# Substitutions in a minibinder against ribosomal protein bL21

An isoleucine on a strand of the target, with two binder helices gathered around it, was the landmark of this site. The target was large ribosomal subunit protein bL21 from Katanobacteria, possibly just one domain of it, and the binder was an 88-residue minibinder. All structures and binding outcomes here came from a predictive model rather than from experiment.

Target sequence: MEYAVLQINEKQYIVEKDKEYKVDKLHSMEGEILTFDSVLLYVNGETVEIGKPFANLSINATVVKHARSPKVVGMVYKAKGHRRSYGHRQDYTVLKVTDFTHTT

Starting binder: DMTLDEVLDRLRGIVRKFFAGSPLVREGERLFNDIRRYFLNGDYDMPGIILANFSRKLMANPKPKDEPRVEKRLKAAIVHDFRAVMEQ

Structure prediction before any mutation:
Amino acid sequence: MEYAVLQINEKQYIVEKDKEYKVDKLHSMEGEILTFDSVLLYVNGETVEIGKPFANLSINATVVKHARSPKVVGMVYKAKGHRRSYGHRQDYTVLKVTDFTHTT
Amino acid sequence: DMTLDEVLDRLRGIVRKFFAGSPLVREGERLFNDIRRYFLNGDYDMPGIILANFSRKLMANPKPKDEPRVEKRLKAAIVHDFRAVMEQ
């Protein structure tokens, strides 16, 4: 199994090749190919590369779309009667992770 | 094969053995408790993120002679123990 822990701005995401992920809004255009170098951990089968401070790996991703989520607080809050998050929605970007490219 | 608690105990052992006297020991105990809490609540991503960040911090701080042994132990814990438990 091949995956990486990718840092984008102040958040981290576990990503796999050929999958899509919602990330905090980026300002890149839809269809743009982005290259990320802030890889904290890389795993491929029995191979592990722990970042020092980053792994020797770049991750390519395509910007699929920009959107805004409906405001959904955690299920526990809804179940416990915390039902009010008036109209606040988070902007996000959907990335499709396409390639893991090792650097020397 | 291993339970989550057994994996976390292996990780605690690594930190206590190679980082004795460092604030990383207490920080590790907090983070491993957080990992357990996320896992029991059905969050399987946060444990991996926490472990990645802590592993990086550990790798920035070993005594030079110990670095290969720490790295080997952390890689084994991540690949063979932790990931297998998270996939269950």

Binder helices 3 and 4 lay across a hydrophobic patch that included target Leu41, Val48 and Ile50, with target Lys52 in a neighboring loop. Each variant was built on and compared with the template, meaning the best design up to that point. Substitutions always refer to the binder.

## p.Met59Phe + p.Val79Leu

Binder Met59, in helix 3, rested on target Ile50, and Val79, in helix 4, on target Val48. Enlarging both was predicted to destabilize the complex severely. No reliable binding mode emerged; crowding was a possible cause, but neither substitution could be singled out.

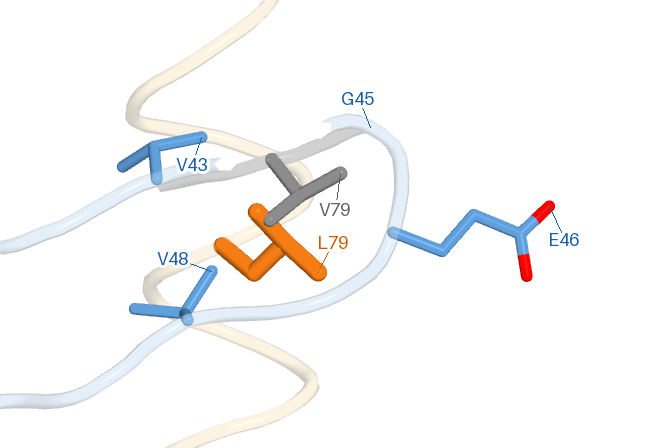
The p.Val79Leu substitution near target Val43, Glu46 and Val48, with the old side chain gray, the new one orange and target residues blue. These views use one predicted model apiece and draw its polar contacts as dashes; the discussion ignores those that don't recur across predictions.

## p.Lys75Val

Lys75 in binder helix 4 lay against target Val48 and hydrogen-bonded to its backbone. The calculation strongly disfavored valine and could not place the binder with confidence. Valine has neither the reach of lysine nor a side-chain donor, which may explain the loss.

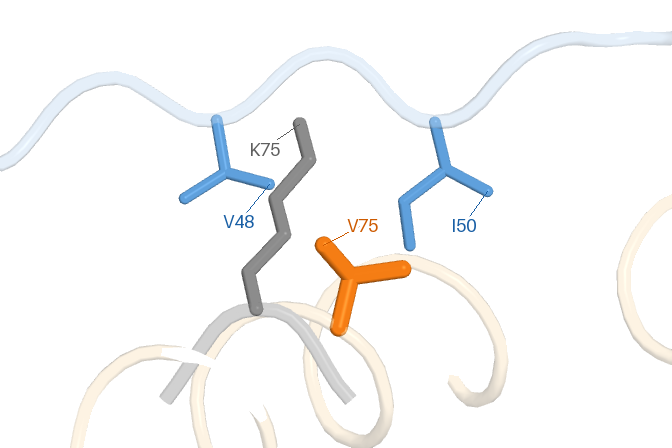
The p.Lys75Val substitution with target Val48 and Ile50.

## p.Lys75Leu + p.Val79Asn

Both original residues touched target Val48, with Lys75 also bonding to its backbone. By the model, this variant was far less likely to bind, and its position was uncertain. It removed a donor and put a polar group beside a hydrophobic residue, either of which could have been costly.

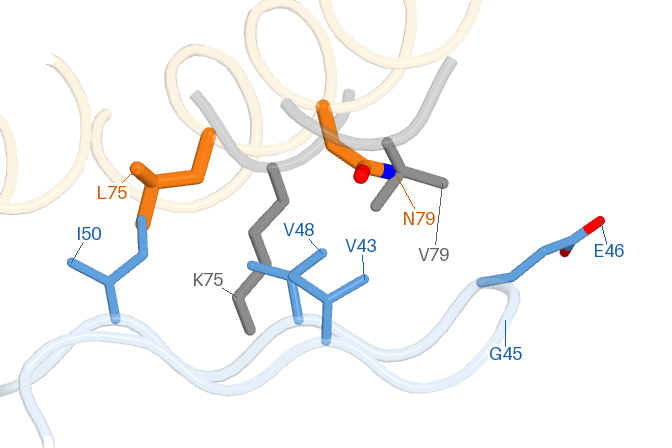
The p.Lys75Leu + p.Val79Asn substitutions near target Val43, Glu46, Val48 and Ile50.

## p.Glu71Ile

Binder Glu71, in helix 4, formed a salt bridge with target Lys52. Isoleucine was expected to hurt badly. No dependable arrangement was found, plausibly because a hydrocarbon side chain cannot pair with the lysine's charge.

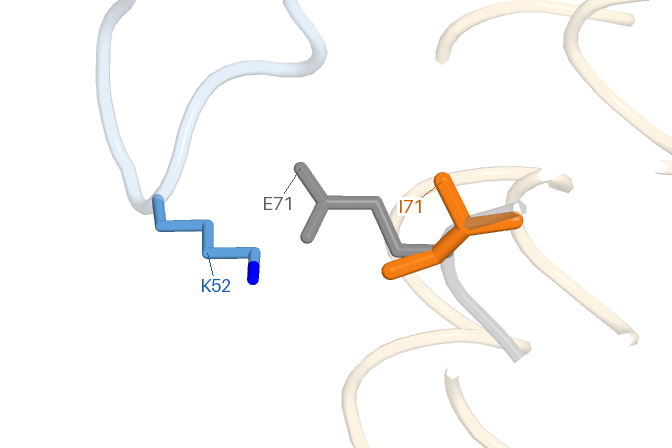
The p.Glu71Ile substitution with target Lys52.

## p.Arg83His

Late in helix 4, binder Arg83 leaned on target Tyr3. Histidine left predicted binding essentially unchanged. It hydrogen-bonded to Tyr3 and touched both that ring and target Val43, while binder Ile78 lost contact with target Leu41. Gains and losses may have cancelled, and the template was retained.

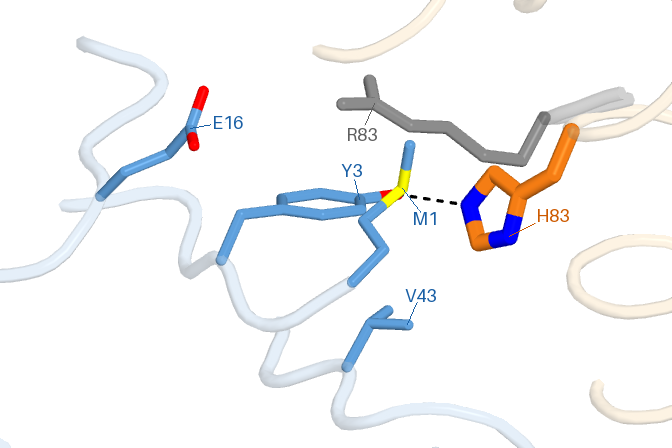
The p.Arg83His substitution with target Met1, Tyr3, Glu16 and Val43.

## p.Ile78Arg

Ile78 in binder helix 4 nestled among target Leu41, Val48 and Ile50. Arginine was predicted to destabilize the complex greatly, leaving no credible docking. Burying a long, charged side chain in this nonpolar patch was the likely problem.

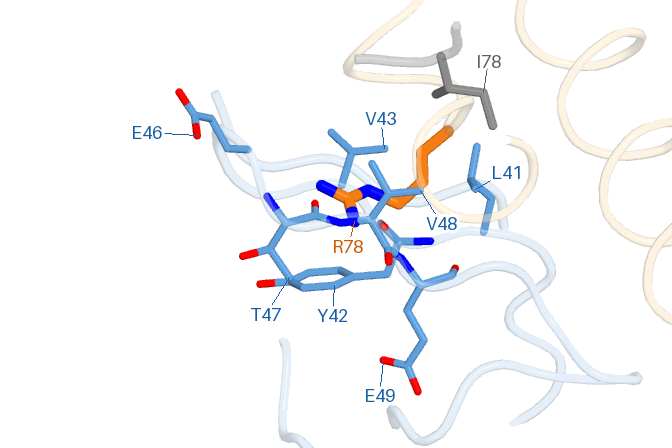
The p.Ile78Arg substitution near target Leu41, Val43 and Val48.

## p.Ile49Arg

In helix 3, binder Ile49 covered target Gln12 and Ile14. This variant was heavily disfavored by the calculation. The binder had no well-defined placement, suggesting that this part of the sheet also suited a compact hydrophobic residue better than a large cation.

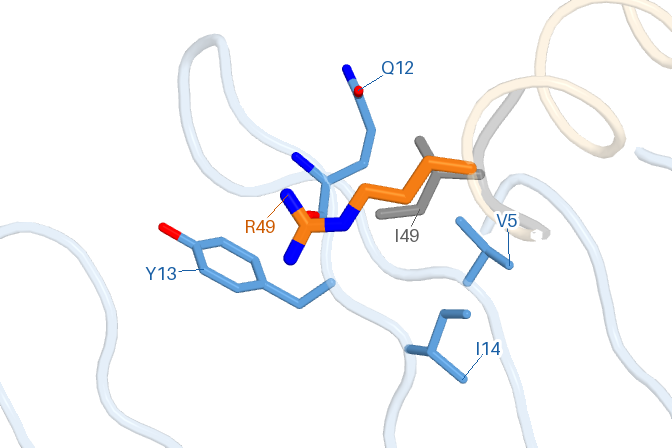
The p.Ile49Arg substitution with target Val5, Gln12, Tyr13 and Ile14.

## p.Glu71Asp

Aspartate shortened binder Glu71, the partner of target Lys52, while preserving its charge. The model rated the variant much less likely to bind and gave no trustworthy pose. Together with the isoleucine result, this suggested that the salt bridge needed glutamate's length as well as its charge, although glutamate's greater helix propensity might also have mattered.

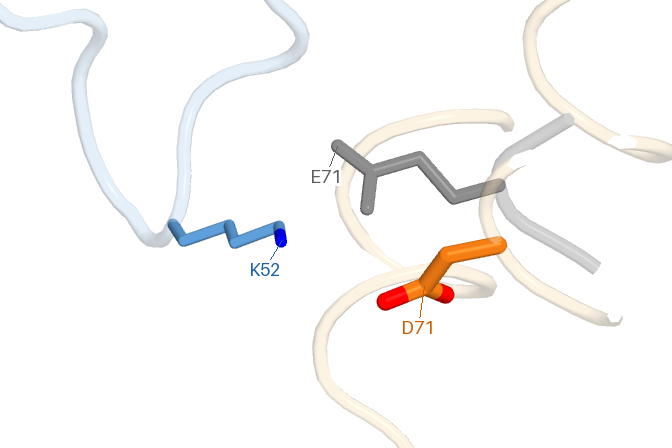
The p.Glu71Asp substitution with target Lys52.

## p.Arg56Met

Binder Arg56, in helix 3, ran along target Leu40 and Gly51 and hydrogen-bonded to the backbone of target Pro53. Methionine was expected to hurt. It still touched all of these residues but made no hydrogen bond, so it apparently replaced arginine's aliphatic stem without doing the work of its polar tip.

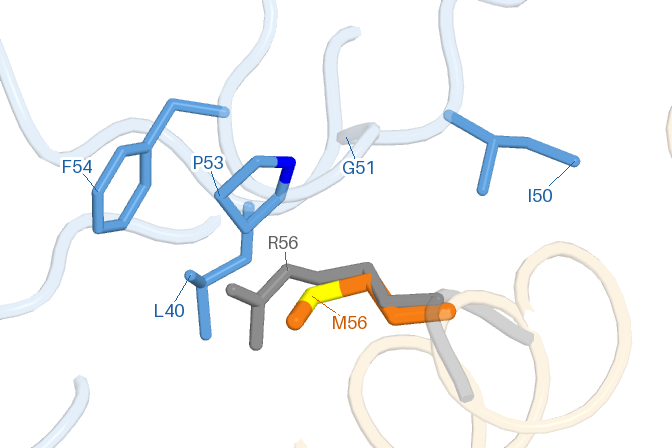
The p.Arg56Met substitution with target Leu40, Gly51 and Pro53.

## p.Ser55Ala + p.Lys63Arg

Ser55 in binder helix 3 sat against target Ile50, whereas Lys63, in a loop, had no lasting target contact. The pair was predicted to stabilize the complex and became the template. Ala55 stayed on Ile50, Arg63 remained outside the interface, and binder Asp81 gained a hydrogen bond to target Tyr3. Alanine suits both a helix and a nonpolar neighbor, but neither substitution was tested alone.

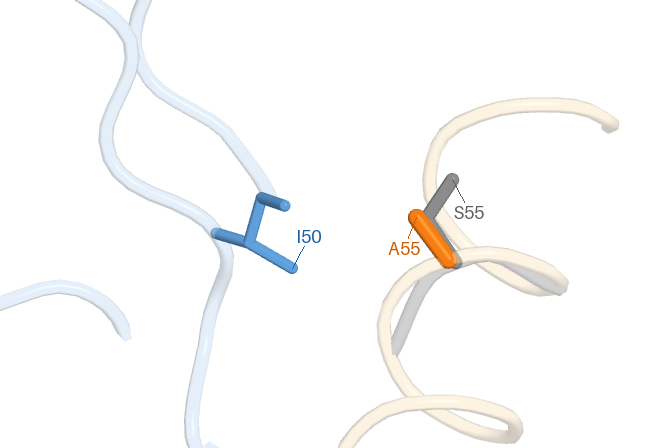
The p.Ser55Ala substitution with target Ile50.

## p.Asp45Val + p.Arg56Gln

In the new template, Asp45 of binder helix 3 touched target Ile14, and Arg56 still spanned target Leu40, Gly51 and Pro53. The calculation disfavored this combination by a wide margin. Val45 stayed on Ile14, and Gln56 kept the backbone bond to Pro53 but left Leu40 and Gly51. Binder Met59 and Val79 picked up target Lys52 and Val48, respectively, while Asp81 and Arg83 lost target Tyr3, and Arg83 lost a salt bridge to target Glu16. Poorer packing at position 56 may have contributed, though the effects could not be separated.

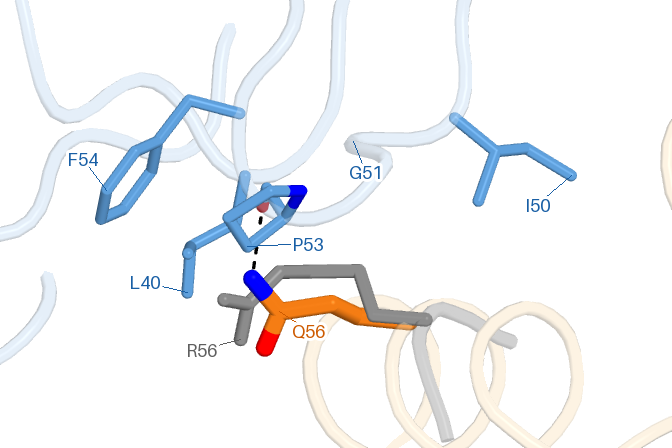
The p.Arg56Gln substitution with target Leu40, Gly51 and Pro53.

## p.Glu67Phe

Like Glu71, Glu67 in binder helix 4 paired with target Lys52. With phenylalanine, binding was less likely by the model. The ring only grazed the lysine, and the missing charge pair probably accounted for the decline. Binder Val79 gained target Val48 as Ile78 lost it, and the bond from binder Asp81 to target Tyr3 disappeared.

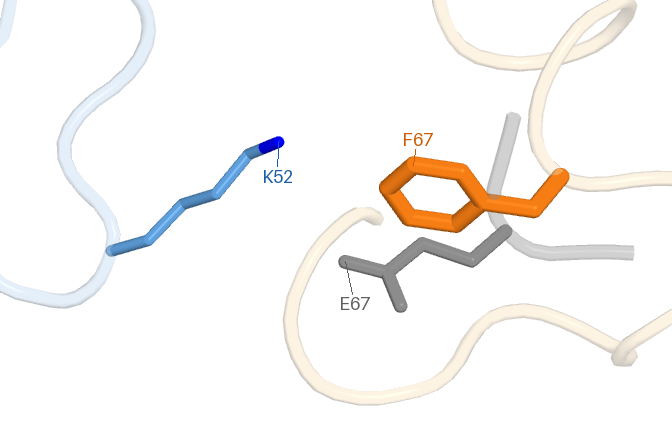
The p.Glu67Phe substitution with target Lys52.

## p.Asp45Phe

Binder Asp45 lay against target Ile14. Phenylalanine was predicted to be strongly destabilizing, and the binder could not be positioned reliably. The old contact did not explain this, since a hydrophobic neighbor might have welcomed the ring; excess bulk or loss of the carboxylate were possible causes.

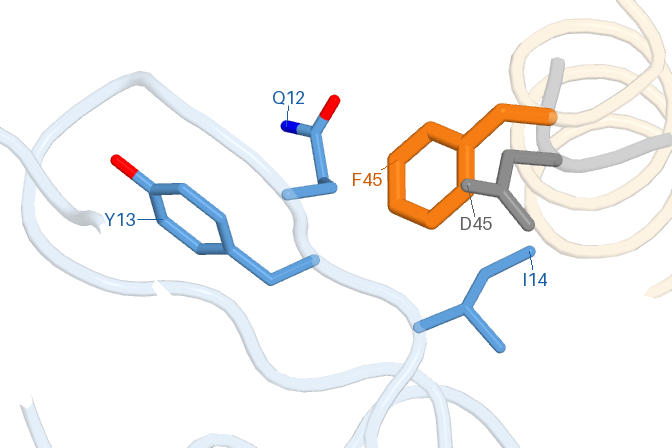
The p.Asp45Phe substitution with target Gln12, Tyr13 and Ile14.

## p.Arg56His

Histidine replaced binder Arg56, which packed along target Leu40 and Gly51 and bonded to the Pro53 backbone. It was expected to hurt considerably, and no convincing complex formed. Like methionine and glutamine, it probably could not supply both extended packing and a hydrogen bond.

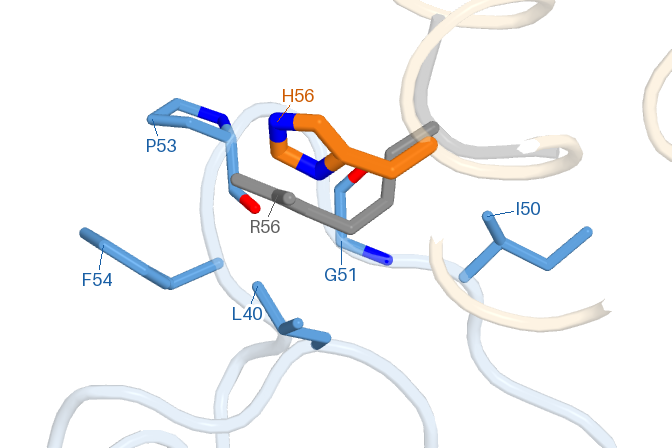
The p.Arg56His substitution with target Leu40, Gly51 and Pro53.

## p.Arg69Glu + p.Val79Gly

In helix 4, binder Arg69 had no persistent target contact, and Val79 now rested on target Glu46. The calculation neither favored nor disfavored the pair appreciably, so the template stood. Glu69 stayed clear of the target, and Gly79 merely brushed target Val43, Gly45 and Val48. Binder Asp45 and Asp81 lost target Ile14 and Tyr3, respectively. The Val79 side chain seemed dispensable, unless Glu69 compensated for it.

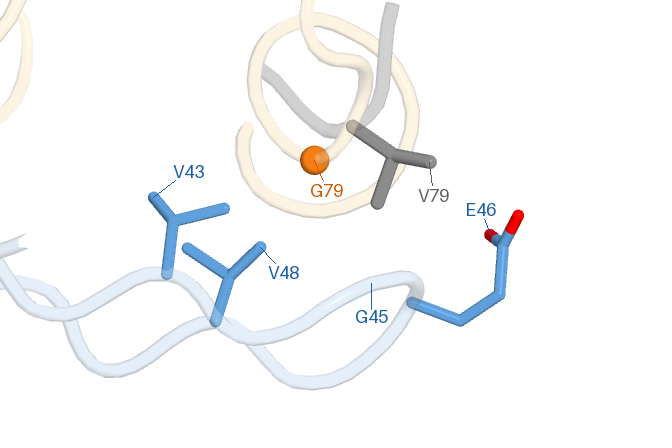
The p.Val79Gly substitution with target Val43, Gly45, Glu46 and Val48.

## p.Pro62Val

Binder Pro62 lay in the loop between helices 3 and 4, without a steady target partner. Valine was expected to help, and this variant became the template. Val62 had no steady partner either, so contacts did not explain the gain. Removing proline's backbone constraint may have let the helices settle better.

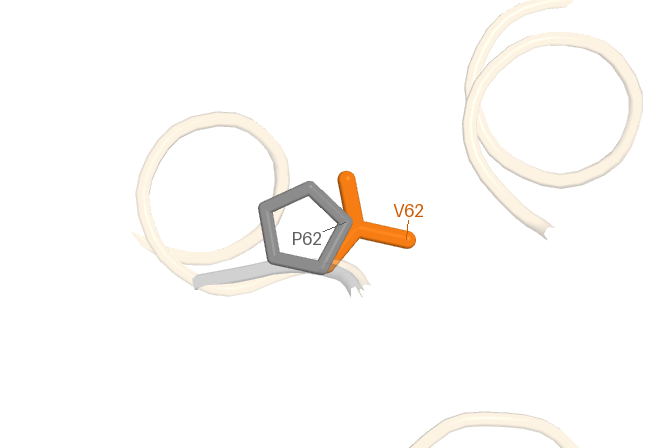
The p.Pro62Val substitution, with no target residue close enough to be drawn.

## p.Ala52Phe + p.Ile78Leu

Ala52 in binder helix 3 fitted against target Val5 and Leu41, and Ile78 against target Leu41, Val48 and Ile50. The model judged the variant far less likely to bind and settled on no clear pose. A ring may have overfilled alanine's space, although leucine's different branching could also have disturbed the packing.

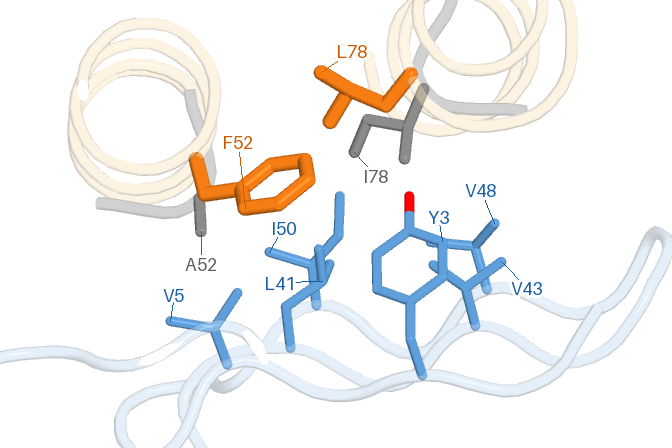
The p.Ala52Phe + p.Ile78Leu substitutions with target Val5, Leu41, Val48 and Ile50.

## p.Lys75Leu

Leucine, this time alone, replaced the lysine that lay on target Val48 and bonded to its backbone. It was sharply disfavored by the calculation. Leu75 packed against target Val48 and Ile50 but offered no hydrogen bond. Every replacement tried here lacked a side-chain donor, which pointed to that bond as something hydrophobic contact could not replace.

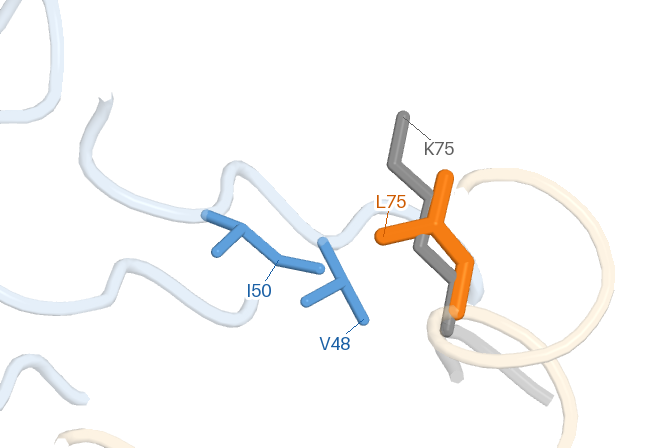
The p.Lys75Leu substitution with target Val48 and Ile50.

## p.Asp81Val

Asp81 in binder helix 4 had bonded to target Tyr3 earlier but held no stable target contact in this template. Valine was predicted to stabilize the complex greatly and was carried forward. Val81 made no steady contact itself, but binder Phe82 now packed on target Tyr3, Ile14 and Leu41, while Arg83 left Tyr3. The benefit was probably indirect: removing the charge may have let the end of the helix settle with Phe82 on the hydrophobic patch.

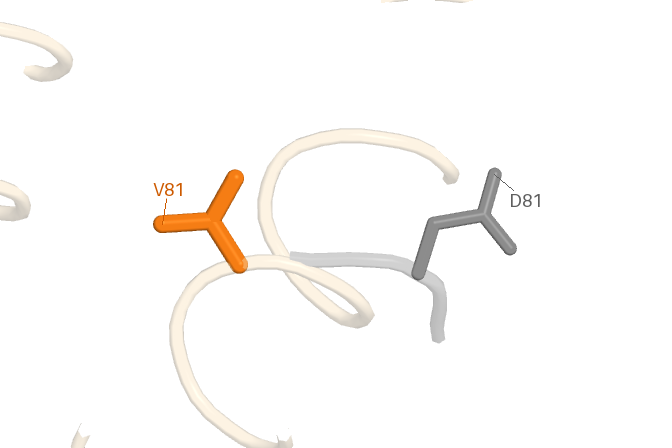
The p.Asp81Val substitution, with no target residue near enough to be shown.

## Final design

The last variant was the best overall and carried p.Ser55Ala + p.Pro62Val + p.Lys63Arg + p.Asp81Val. Its interface was modelled with confidence, and it was predicted to be far more likely to bind than the starting design.

Final binder: DMTLDEVLDRLRGIVRKFFAGSPLVREGERLFNDIRRYFLNGDYDMPGIILANFARKLMANVRPKDEPRVEKRLKAAIVHVFRAVMEQ

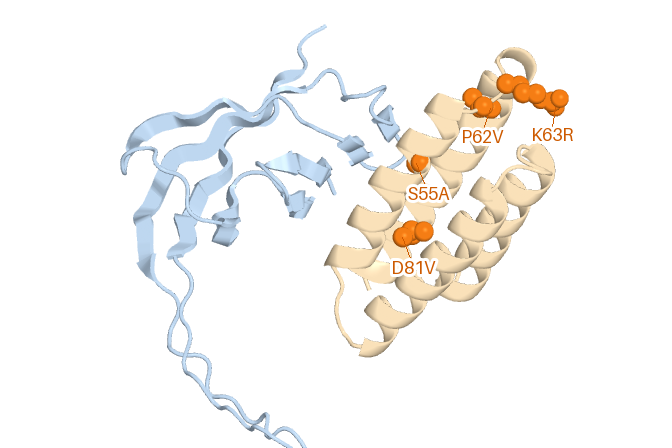
The final complex, with the target pale blue, the binder pale orange and side chains that differ from the start as orange spheres.

## What this target wanted from a binder

The predictions favored close nonpolar packing on the target's strands: binder Ile49 on target Gln12 and Ile14, Ala52 on target Val5 and Leu41, and Ile78 among target Leu41, Val48 and Ile50. Binder Ala55, Met59 and Leu74 also covered Ile50. In the final model, binder Phe82 and Met86 extended this surface over target Tyr3 and Ile14.

Around that patch, the model preferred long polar side chains. Binder Arg56 and Lys75 combined packing with hydrogen bonds to the backbones of target Pro53 and Val48, while Glu67 and Glu71 paired with target Lys52. Binder positions 79 and 83 appeared more tolerant.

The calculation disfavored shortening or neutralizing those polar anchors, placing arginine at binder position 49 or 78, and placing phenylalanine at 45 or 67. Phenylalanine at 52 or 59 was also suspect, though tested only in pairs. It favored valine at 62 and 81, neither in steady contact with the target, which suggested that residues that position the interface deserved as much attention as those within it.